User: The target is a bacterial lipoyl-binding domain-containing protein.

Target sequence: MSSAGQILVVVPDLGDSVTEATLTHWLAAVGTIVESGEAIAEVEAEKVNIEIPVDTRVRIDRHLVAEGDRVIIGAAIAEVTPVD

Starting binder: SELKQRQLKALMAAMQKLMRERRKVARSPDASAAALDAIDEEMVRTMLQLPEDVSEEIASILINLYPELFRRVDRRWRRRNGLRRNQ

Predicted structure:
């Protein structure tokens, strides 16, 4: 089975009035394994700091945006691979 | 308003801290349903201390970020918030 397991982490809906956020910090480095529910990034939207978690145990394959970048809702911010 | 923005910031910070504590407890070999429930109750209590519109906005974000974990907290808060509105 080749690459069928790789998935994107996206910016979720952050409230009705929010159309974009700023990626402020990467909390998980490329190459690390992150447990389900743990945050991989922090974003700021309208002065609220919001942690973006993963919903399964994953390895971080790639950061797709840099700290300081503006991101819109639904934008992919990381590529990850679920791990057992 | 500026007050509402401060309340949103404070509530999200408090909730994210409680959710980190919850994950730590859940991963412990001594994890218990009672210990997890106590943290869930603290989250509900914290949400009830703030205006409904503030807590509703935070809840809508958290249910999207943590659909399984936050569902029980969200349901309890909505039930108690509904009782508050009817009184």
């Amino acid at each position: 089975m080749s690459s069928a397991g790789q998935i994107l982490v996206v910016v979720p809906d952050l409230g009705d009035s929010v159309t974009e956020a700023t990626l402020t910090h990467w909390l998980a480095a490329v190459g690390t394994i992150v447990e389900s529910g743990e945050a991989i990034a922090e974003v700021e939207a309208e002065k609220v700091n919001i942690e973006i978690p993963v919903d399964t145990r994953v390895r971080i394959d790639r950061h797709l945006v840099a700290e300081g970048d503006r991101v819109i809702i639904g934008a992919a911010i990381a590529e990850v691979t679920p791990v057992d | 308003s500026e007050l509402k923005q401060r309340q949103l910031k404070a509530l999200m910070a408090a909730m994210q801290k409680l959710m980190r504590e919850r994950r730590k407890v859940a991963r412990s070999p001594d994890a218990s349903a009672a210990a997890l429930d106590a943290i869930d109750e603290e989250m509900v209590r914290t949400m009830l201390q703030l205006p409904e519109d503030v807590s509703e906005e935070i809840a809508s974000i958290l249910i999207n970020l943590y659909p399984e974990l936050f569902r029980r907290v969200d349901r309890r808060w909505r039930r108690r918030n509904g009782l508050r509105r009817n009184q």

Advisor: Each effect described rests on how a prediction rates the interface, so structures and outcomes alike are computed, not measured.

User: The first trial is Arg20Glu + Leu65Ile + Tyr66Glu. In the starting binder, Arg20 forms a salt bridge with target Glu51, Leu65 rests against target Pro12 and Pro53, and Tyr66 also meets Pro53. Should I expect these mutations to boost binding?

Advisor: No, expect a steep decline. The variant has no reliably predicted placement on the target. Glu20 would face a like charge, and the proline contacts may suffer too, but the effects cannot be separated. The starting design remains the parent, the best so far, on which the next trial builds.

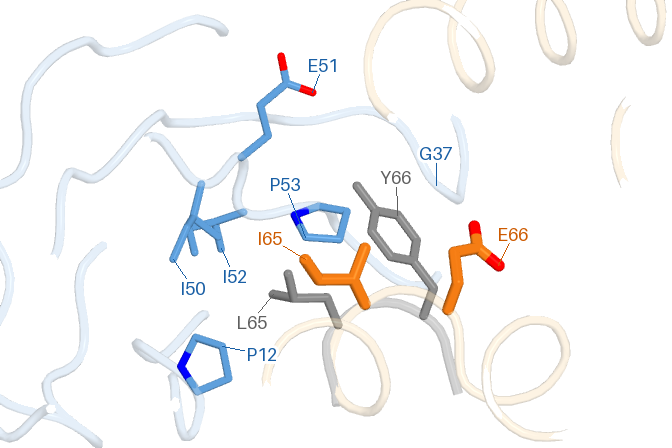
Leu65Ile and Tyr66Glu overlaid on the parent's pose, with old side chains gray, new ones orange and target residues, including Pro12 and Pro53, blue. Only one of the repeated predictions is pictured each time, with dashes for its possible hydrogen bonds; the text follows the consensus of the predictions, so the two can differ.

User: Ala59, in the binder's third helix, has no steady contact with the target. Is Ala59Met likely to hurt the interaction?

Advisor: No, the predicted interaction stays about the same. Methionine finds no partner on the target either, so its extra length apparently goes unused. The parent is kept.

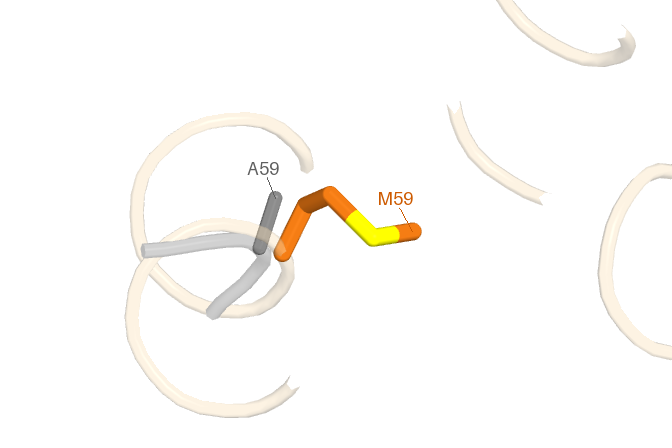
Ala59Met, with no target residue near enough to draw.

User: Leu50 sits in a binder loop and does not engage the target. Any binding benefit from Leu50Phe?

Advisor: No predicted benefit, and no real harm. Phenylalanine also stays out of the interface, which probably explains the tolerance. Leu50 stays.

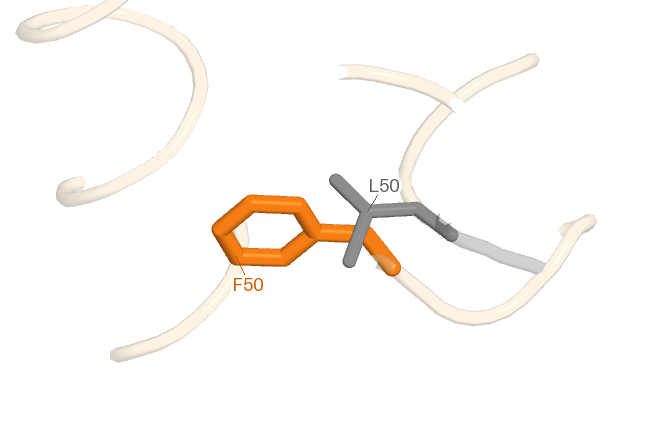
Leu50Phe, with no target residue in drawing range.

User: Gln16, in the binder's first helix, hydrogen-bonds to the backbone of target Asn49 and Glu51 and lies against Glu51. Should Gln16Lys go into the affinity-maturation round?

Advisor: No, it is predicted to undermine binding severely, and no convincing complex emerges. Lysine might look suited to a neighboring glutamate, but glutamine's amide can both donate and accept hydrogen bonds along a strand's backbone. Lysine only donates, so it probably cannot reproduce that pairing.

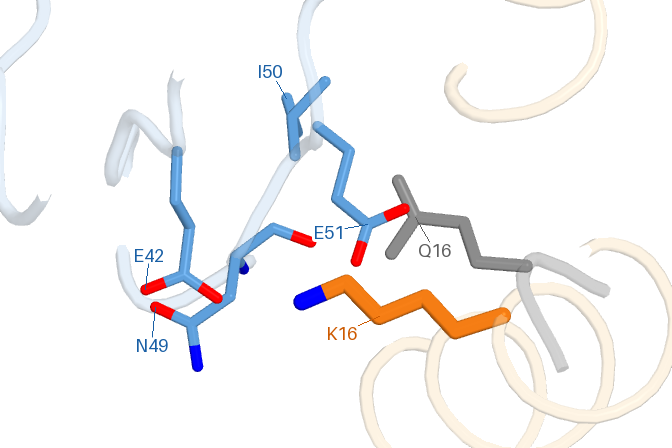
Gln16Lys overlaid on the parent's pose beside target Asn49, Ile50 and Glu51.

User: Further along that helix, Arg23 hydrogen-bonds to the backbone of target Gly37 and leans on Gly37 and Glu38. Tell me what Arg23Ser does to affinity.

Advisor: It lowers predicted affinity. Serine only grazes target Ser36, Gly37 and Glu38, and seems too short to keep the hydrogen bond. Binder Gln16 picks up a contact with target Ile50, apparently without making up the loss. Arg23 is retained.

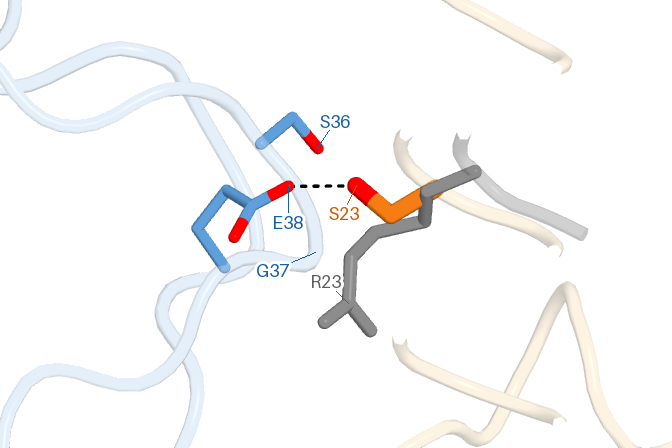
Arg23Ser beside target Ser36, Gly37 and Glu38.

User: Next is Glu41Gln + Glu57Arg + Tyr66His. Glu41 and Glu57, in the binder's second and third helices, make no lasting target contact, while Tyr66, in a loop, rests on target Pro53. Is this variant a stronger binder?

Advisor: Yes, it is predicted to be stronger, and it becomes the parent. Arg57 forms a salt bridge with target Glu46, His66 keeps a ring against Pro53, and Gln41 remains uninvolved. The new charge pair is a plausible cause on this acidic surface, though the trial isolates none of the mutations.

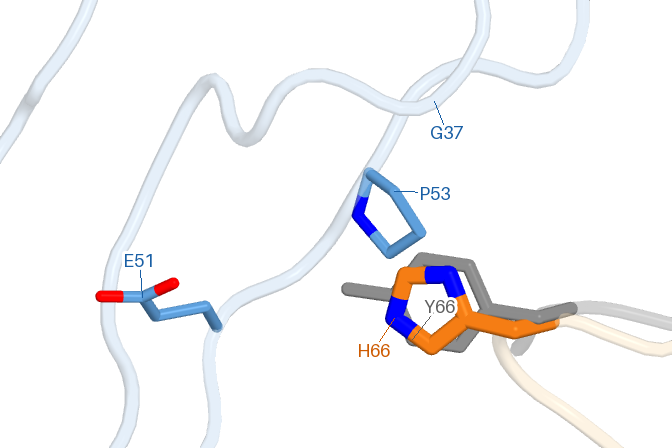
Tyr66His with target Gly37, Glu51 and Pro53.

User: Binder Arg27, in the first helix, lies against target Glu38, pairs with its charge and hydrogen-bonds to the Ser36 backbone. Arg57 pairs with target Glu46, and Leu65 covers target Pro12 and Pro53. Should I expect a boost from Arg27Leu + Arg57Gly + Leu65Arg?

Advisor: No, expect a large decline, so the parent stands. The prediction yields no dependable binding mode. Removing both salt bridges and putting a charge against the nonpolar prolines could each contribute, and glycine may also loosen the helix.

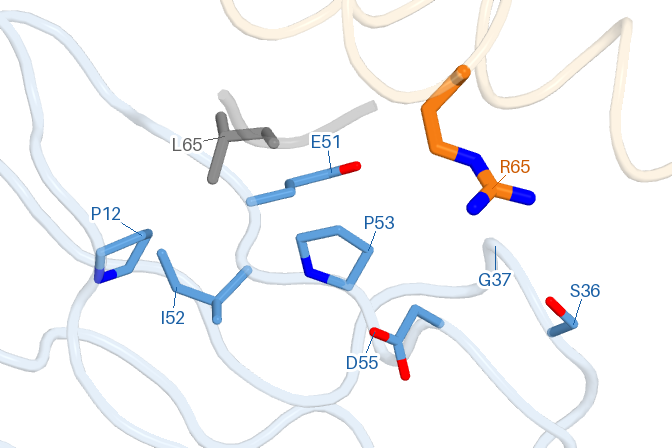
Leu65Arg overlaid on the parent's pose near target Pro12, Ile52 and Pro53.

User: Binder Gln16 holds the target backbone at Asn49 and Glu51, Arg23 engages target Gly37 and Glu38, and Arg57 bridges to target Glu46. Is Gln16Phe + Arg23Ile + Arg57Glu likely to hurt the interaction?

Advisor: Yes, it is predicted to hurt badly and is dropped. Phe16 lies against target Ile50 and Glu51, and Ile23 against Gly37 and Glu38, but neither side chain can hydrogen-bond. Glu57 has no stable partner. Binder His66 gains contact with target Gly37, while Arg27 loses its Ser36 bond and its packing against Glu38. Nonpolar contact seems a poor replacement for these polar links.

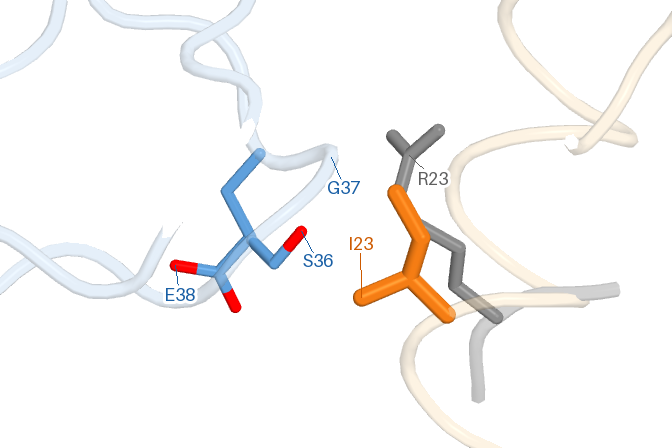
Arg23Ile next to target Ser36, Gly37 and Glu38.

User: Leu3, near the start of the binder's first helix, has no regular contact with the target. Any binding benefit from Leu3Glu?

Advisor: Yes, a predicted benefit, and this variant is the new parent. Glu3 does not engage the target either, although binder Arg57 gains a hydrogen bond to the backbone of target Leu14. The contacts do not explain how the mutation brings that about.

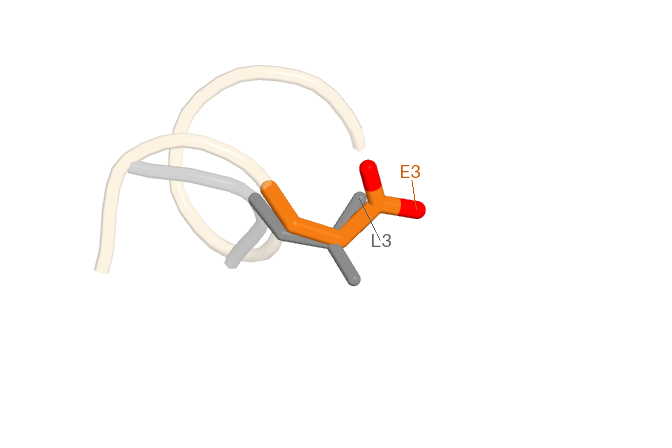
Leu3Glu, with no target residue close enough to show.

User: Binder His66 sits against target Pro53. Should His66Asn go into the affinity-maturation round?

Advisor: No, it sharply undermines predicted binding, and the binder's placement becomes uncertain. Tyrosine and histidine both offer proline a flat aromatic face, which the smaller asparagine lacks. That suggests the ring matters here.

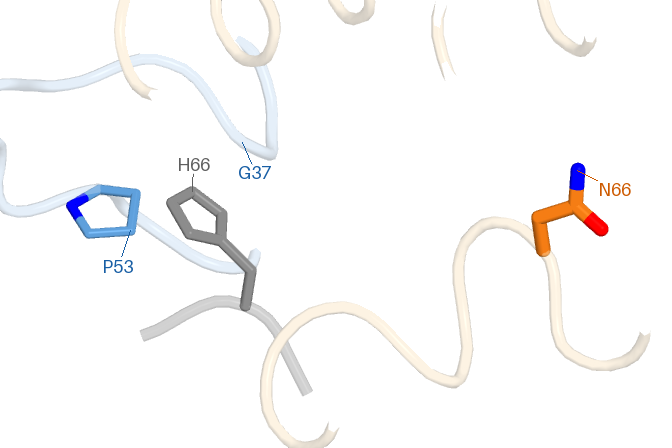
His66Asn overlaid on the parent's pose near target Gly37 and Pro53.

User: Met15, in the binder's first helix, makes no consistent target contact. Tell me what Met15Leu does to affinity.

Advisor: It leaves predicted affinity essentially unchanged and is not adopted. Despite sitting next to Gln16, leucine also misses the target, probably because successive residues in a helix point in different directions.

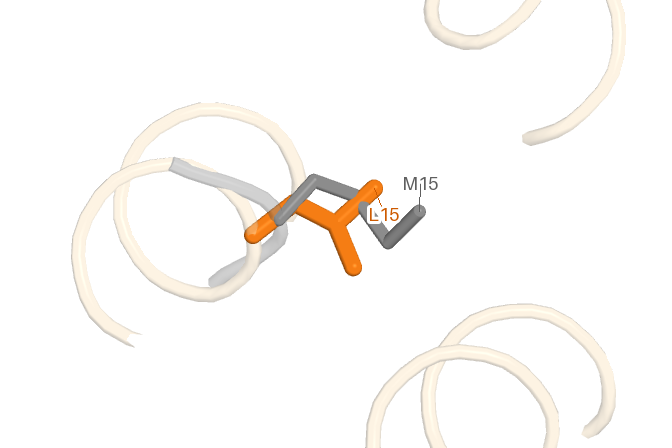
Met15Leu, with no target residue near enough to appear.

User: Glu21, on the same helix, also lacks a target partner. Is the Glu21Arg variant a stronger binder?

Advisor: No, it is predicted to bind about as well, and the parent stays. Arg21 forms no steady contact. Positive charge alone seems to do little against this acidic target when it has no partner in reach.

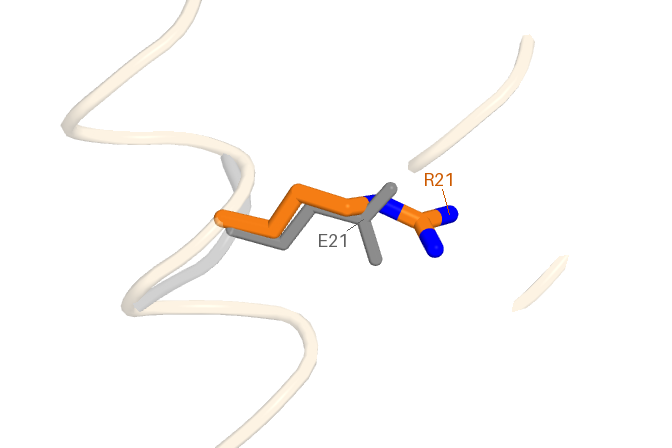
Glu21Arg, with no target residue within drawing distance.

User: Met12, in the binder's first helix, nestles against target Val48. Should I expect Met12Phe to boost binding?

Advisor: No, expect a large decline, so Met12 stays. Phenylalanine spreads over target Val48, Asn49 and Ile50, and binder Leu8 now presses on Val48, but Arg57 loses its hydrogen bond to target Leu14. The rigid ring may shift the binder where flexible methionine adapts. Touching more of the target need not mean fitting it better.

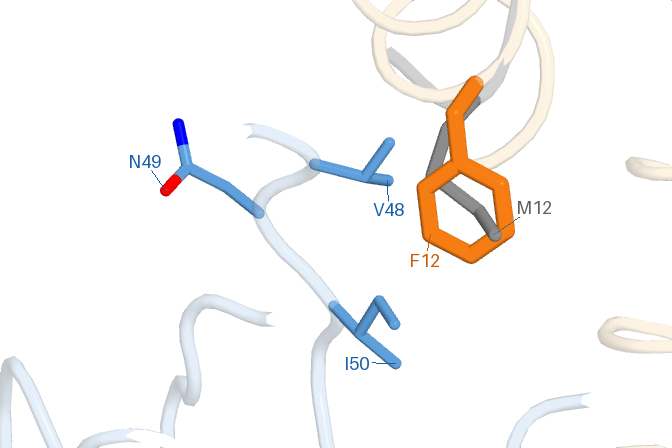
Met12Phe against target Val48, Asn49 and Ile50.

User: Leu65, in the binder's third helix, contacts target Pro12 and Pro53. Is Leu65His likely to hurt the interaction?

Advisor: Yes, the predicted damage is severe, leaving no trustworthy bound arrangement. Histidine is flatter and more polar than leucine, and probably fits poorly against the two prolines, even though it serves at neighboring position 66. Leu65 is kept.

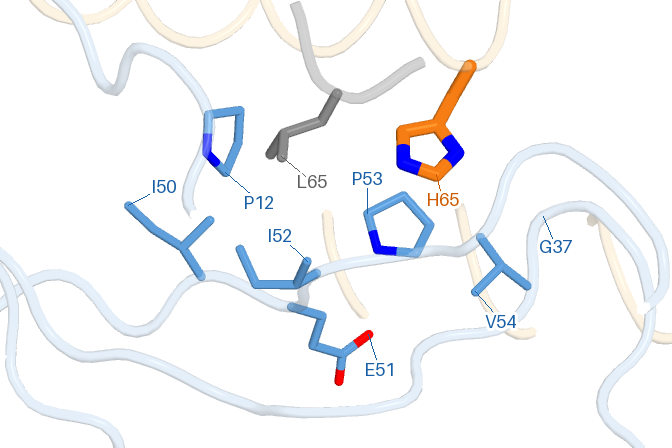
Leu65His overlaid on the parent's pose among target Pro12, Ile52 and Pro53.

User: Binder Ser32 lies in a loop, Asp40 in the second helix and Asp74 in the fourth, none in steady contact with the target. Any binding benefit from Ser32Thr + Asp40Glu + Asp74Tyr?

Advisor: Neither benefit nor harm is predicted. The replacements also stay off the interface, which likely accounts for the result. None is carried forward.

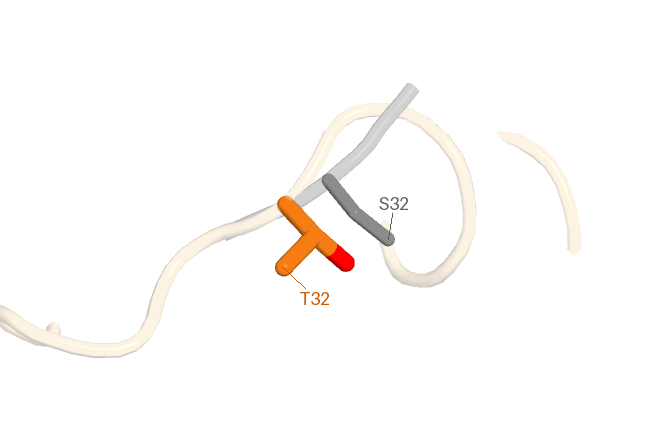
Ser32Thr, with no target residue close enough to draw.

User: Leu8, in the binder's first helix, just brushes target Val48. Gln16 bonds to the target's strand backbone, and Leu65 meets its prolines. Should Leu8Val + Gln16Val + Leu65Arg go into the affinity-maturation round?

Advisor: No, predicted binding is far weaker, with no well-defined complex. Valine cannot make the hydrogen bonds of Gln16, and arginine puts a charge at a nonpolar contact. Both positions are sensitive to single mutations, so either could be responsible. The effect of Leu8Val is unknown.

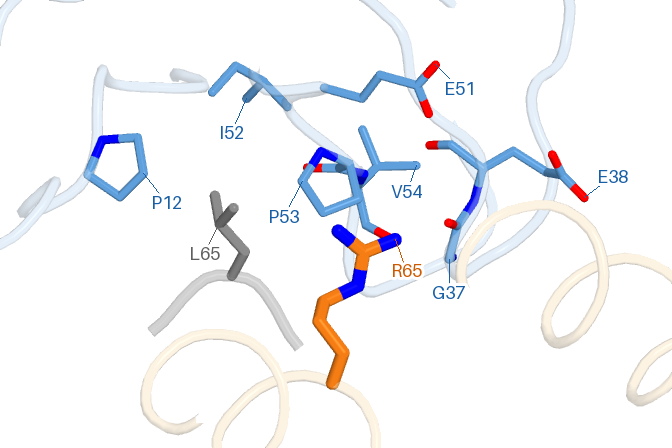
Leu65Arg overlaid on the parent's pose beside target Pro12, Glu38 and Pro53.

User: Binder Arg57 now bonds to the backbone of target Leu14, lies along Gly15 and pairs with Glu46. Gln16 still holds target Asn49 and Glu51, and His66 touches target Pro53. Tell me what Gln16Met + Arg57Glu + His66Asn does to affinity.

Advisor: It lowers predicted affinity greatly, and the new contacts cannot be assigned with confidence. His66Asn is very damaging alone and could suffice. Losing the amide at position 16 and bringing a negative charge toward target Glu46 may add to the harm. The parent is unchanged.

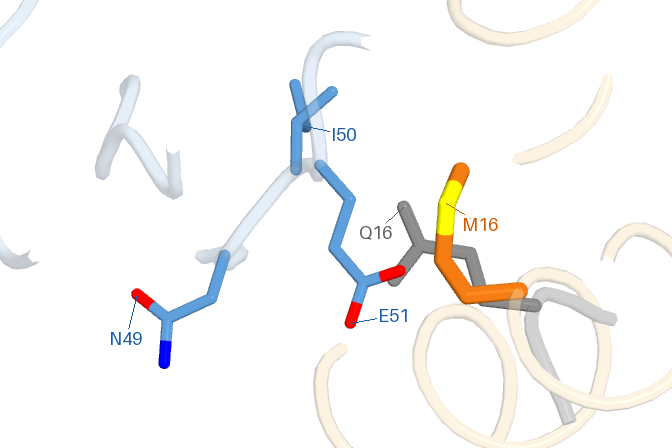
Gln16Met with target Asn49, Ile50 and Glu51.

User: Binder Arg27 rests against target Glu38 and forms a salt bridge with it. Is the Arg27Glu variant a stronger binder?

Advisor: No, it is predicted to be much weaker, with no settled position on the target. Reversing the charge probably turns attraction into repulsion at a target loop that carries both Glu35 and Glu38. Arg27 stays.

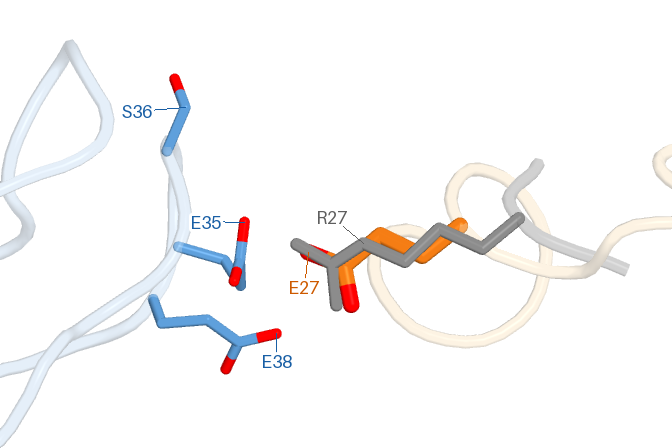
Arg27Glu overlaid on the parent's pose near target Glu35, Ser36 and Glu38.

User: Binder Met12 contacts target Val48. In the third helix, Ser60 skims target Gly15, and Asn64 hydrogen-bonds to the backbone of target Asp13. Should I expect Met12Leu + Ser60Arg + Asn64Arg to boost binding?

Advisor: No, expect a large decline. Leu12 touches target Val48 and Ile50, Arg60 finds no stable partner, and Arg64 trades the backbone bond for packing and a salt bridge with Asp13. Binder Ile61 also loses contact with target Leu14. The new charge pair may come at the cost of a close fit, though no single mutation can be blamed. The parent is kept.

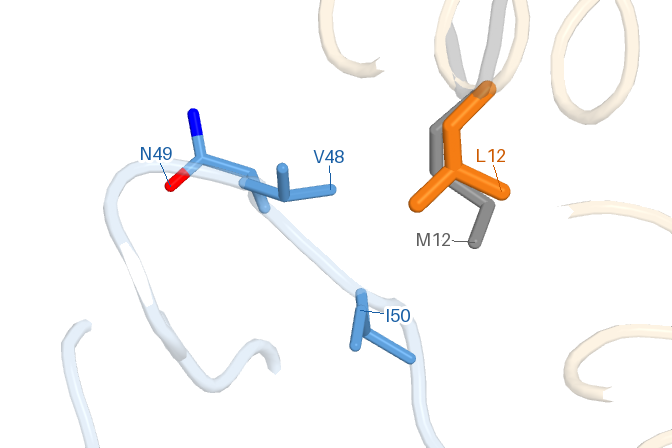
Met12Leu beside target Val48, Asn49 and Ile50.

User: Which design is best overall?

Advisor: The current parent, carrying Leu3Glu + Glu41Gln + Glu57Arg + Tyr66His. It is predicted to bind far better than the starting design, with a confidently modelled interface.

Final binder: SEEKQRQLKALMAAMQKLMRERRKVARSPDASAAALDAIDQEMVRTMLQLPEDVSERIASILINLHPELFRRVDRRWRRRNGLRRNQ

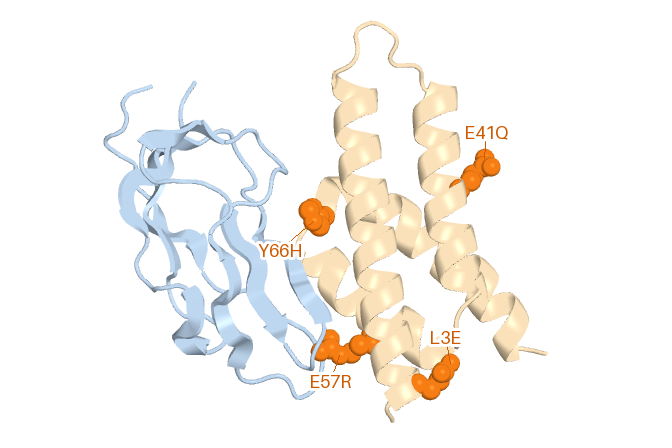
The whole final complex, with the target pale blue, the binder pale orange and side chains that differ from the start as orange spheres.

User: What does this target want from a binder?

Advisor: The predictions favor arginines placed where they reach the target's glutamates: binder Arg20 for Glu51, Arg23 and Arg27 for Glu38, and Arg57 for Glu46. Single mutations support Arg23 and Arg27, while positions 20 and 57 change only alongside others. They also favor hydrogen bonds to the target's backbone, above all from the amide of Gln16 to Asn49 and Glu51, joined by Arg23 to Gly37, Arg57 to Leu14 and Asn64 to Asp13.

For packing, the preferred binder has a flexible methionine at 12 against target Val48, isoleucine at 61 against Leu14 and Ile50, leucine at 65 against Pro12 and Pro53, and an aromatic ring at 66 against Pro53. Binder Gln5 also touches target Lys47, though like Ile61 it is never varied. Away from the interface, most changes make little predicted difference, with the unexplained gain from Glu3 the exception.

The predictions argue against acidic side chains facing the target's glutamates, polar or charged ones at 65, a bulky ring at 12, losing the ring at 66, and giving up backbone hydrogen bonds for extra bulk or charge.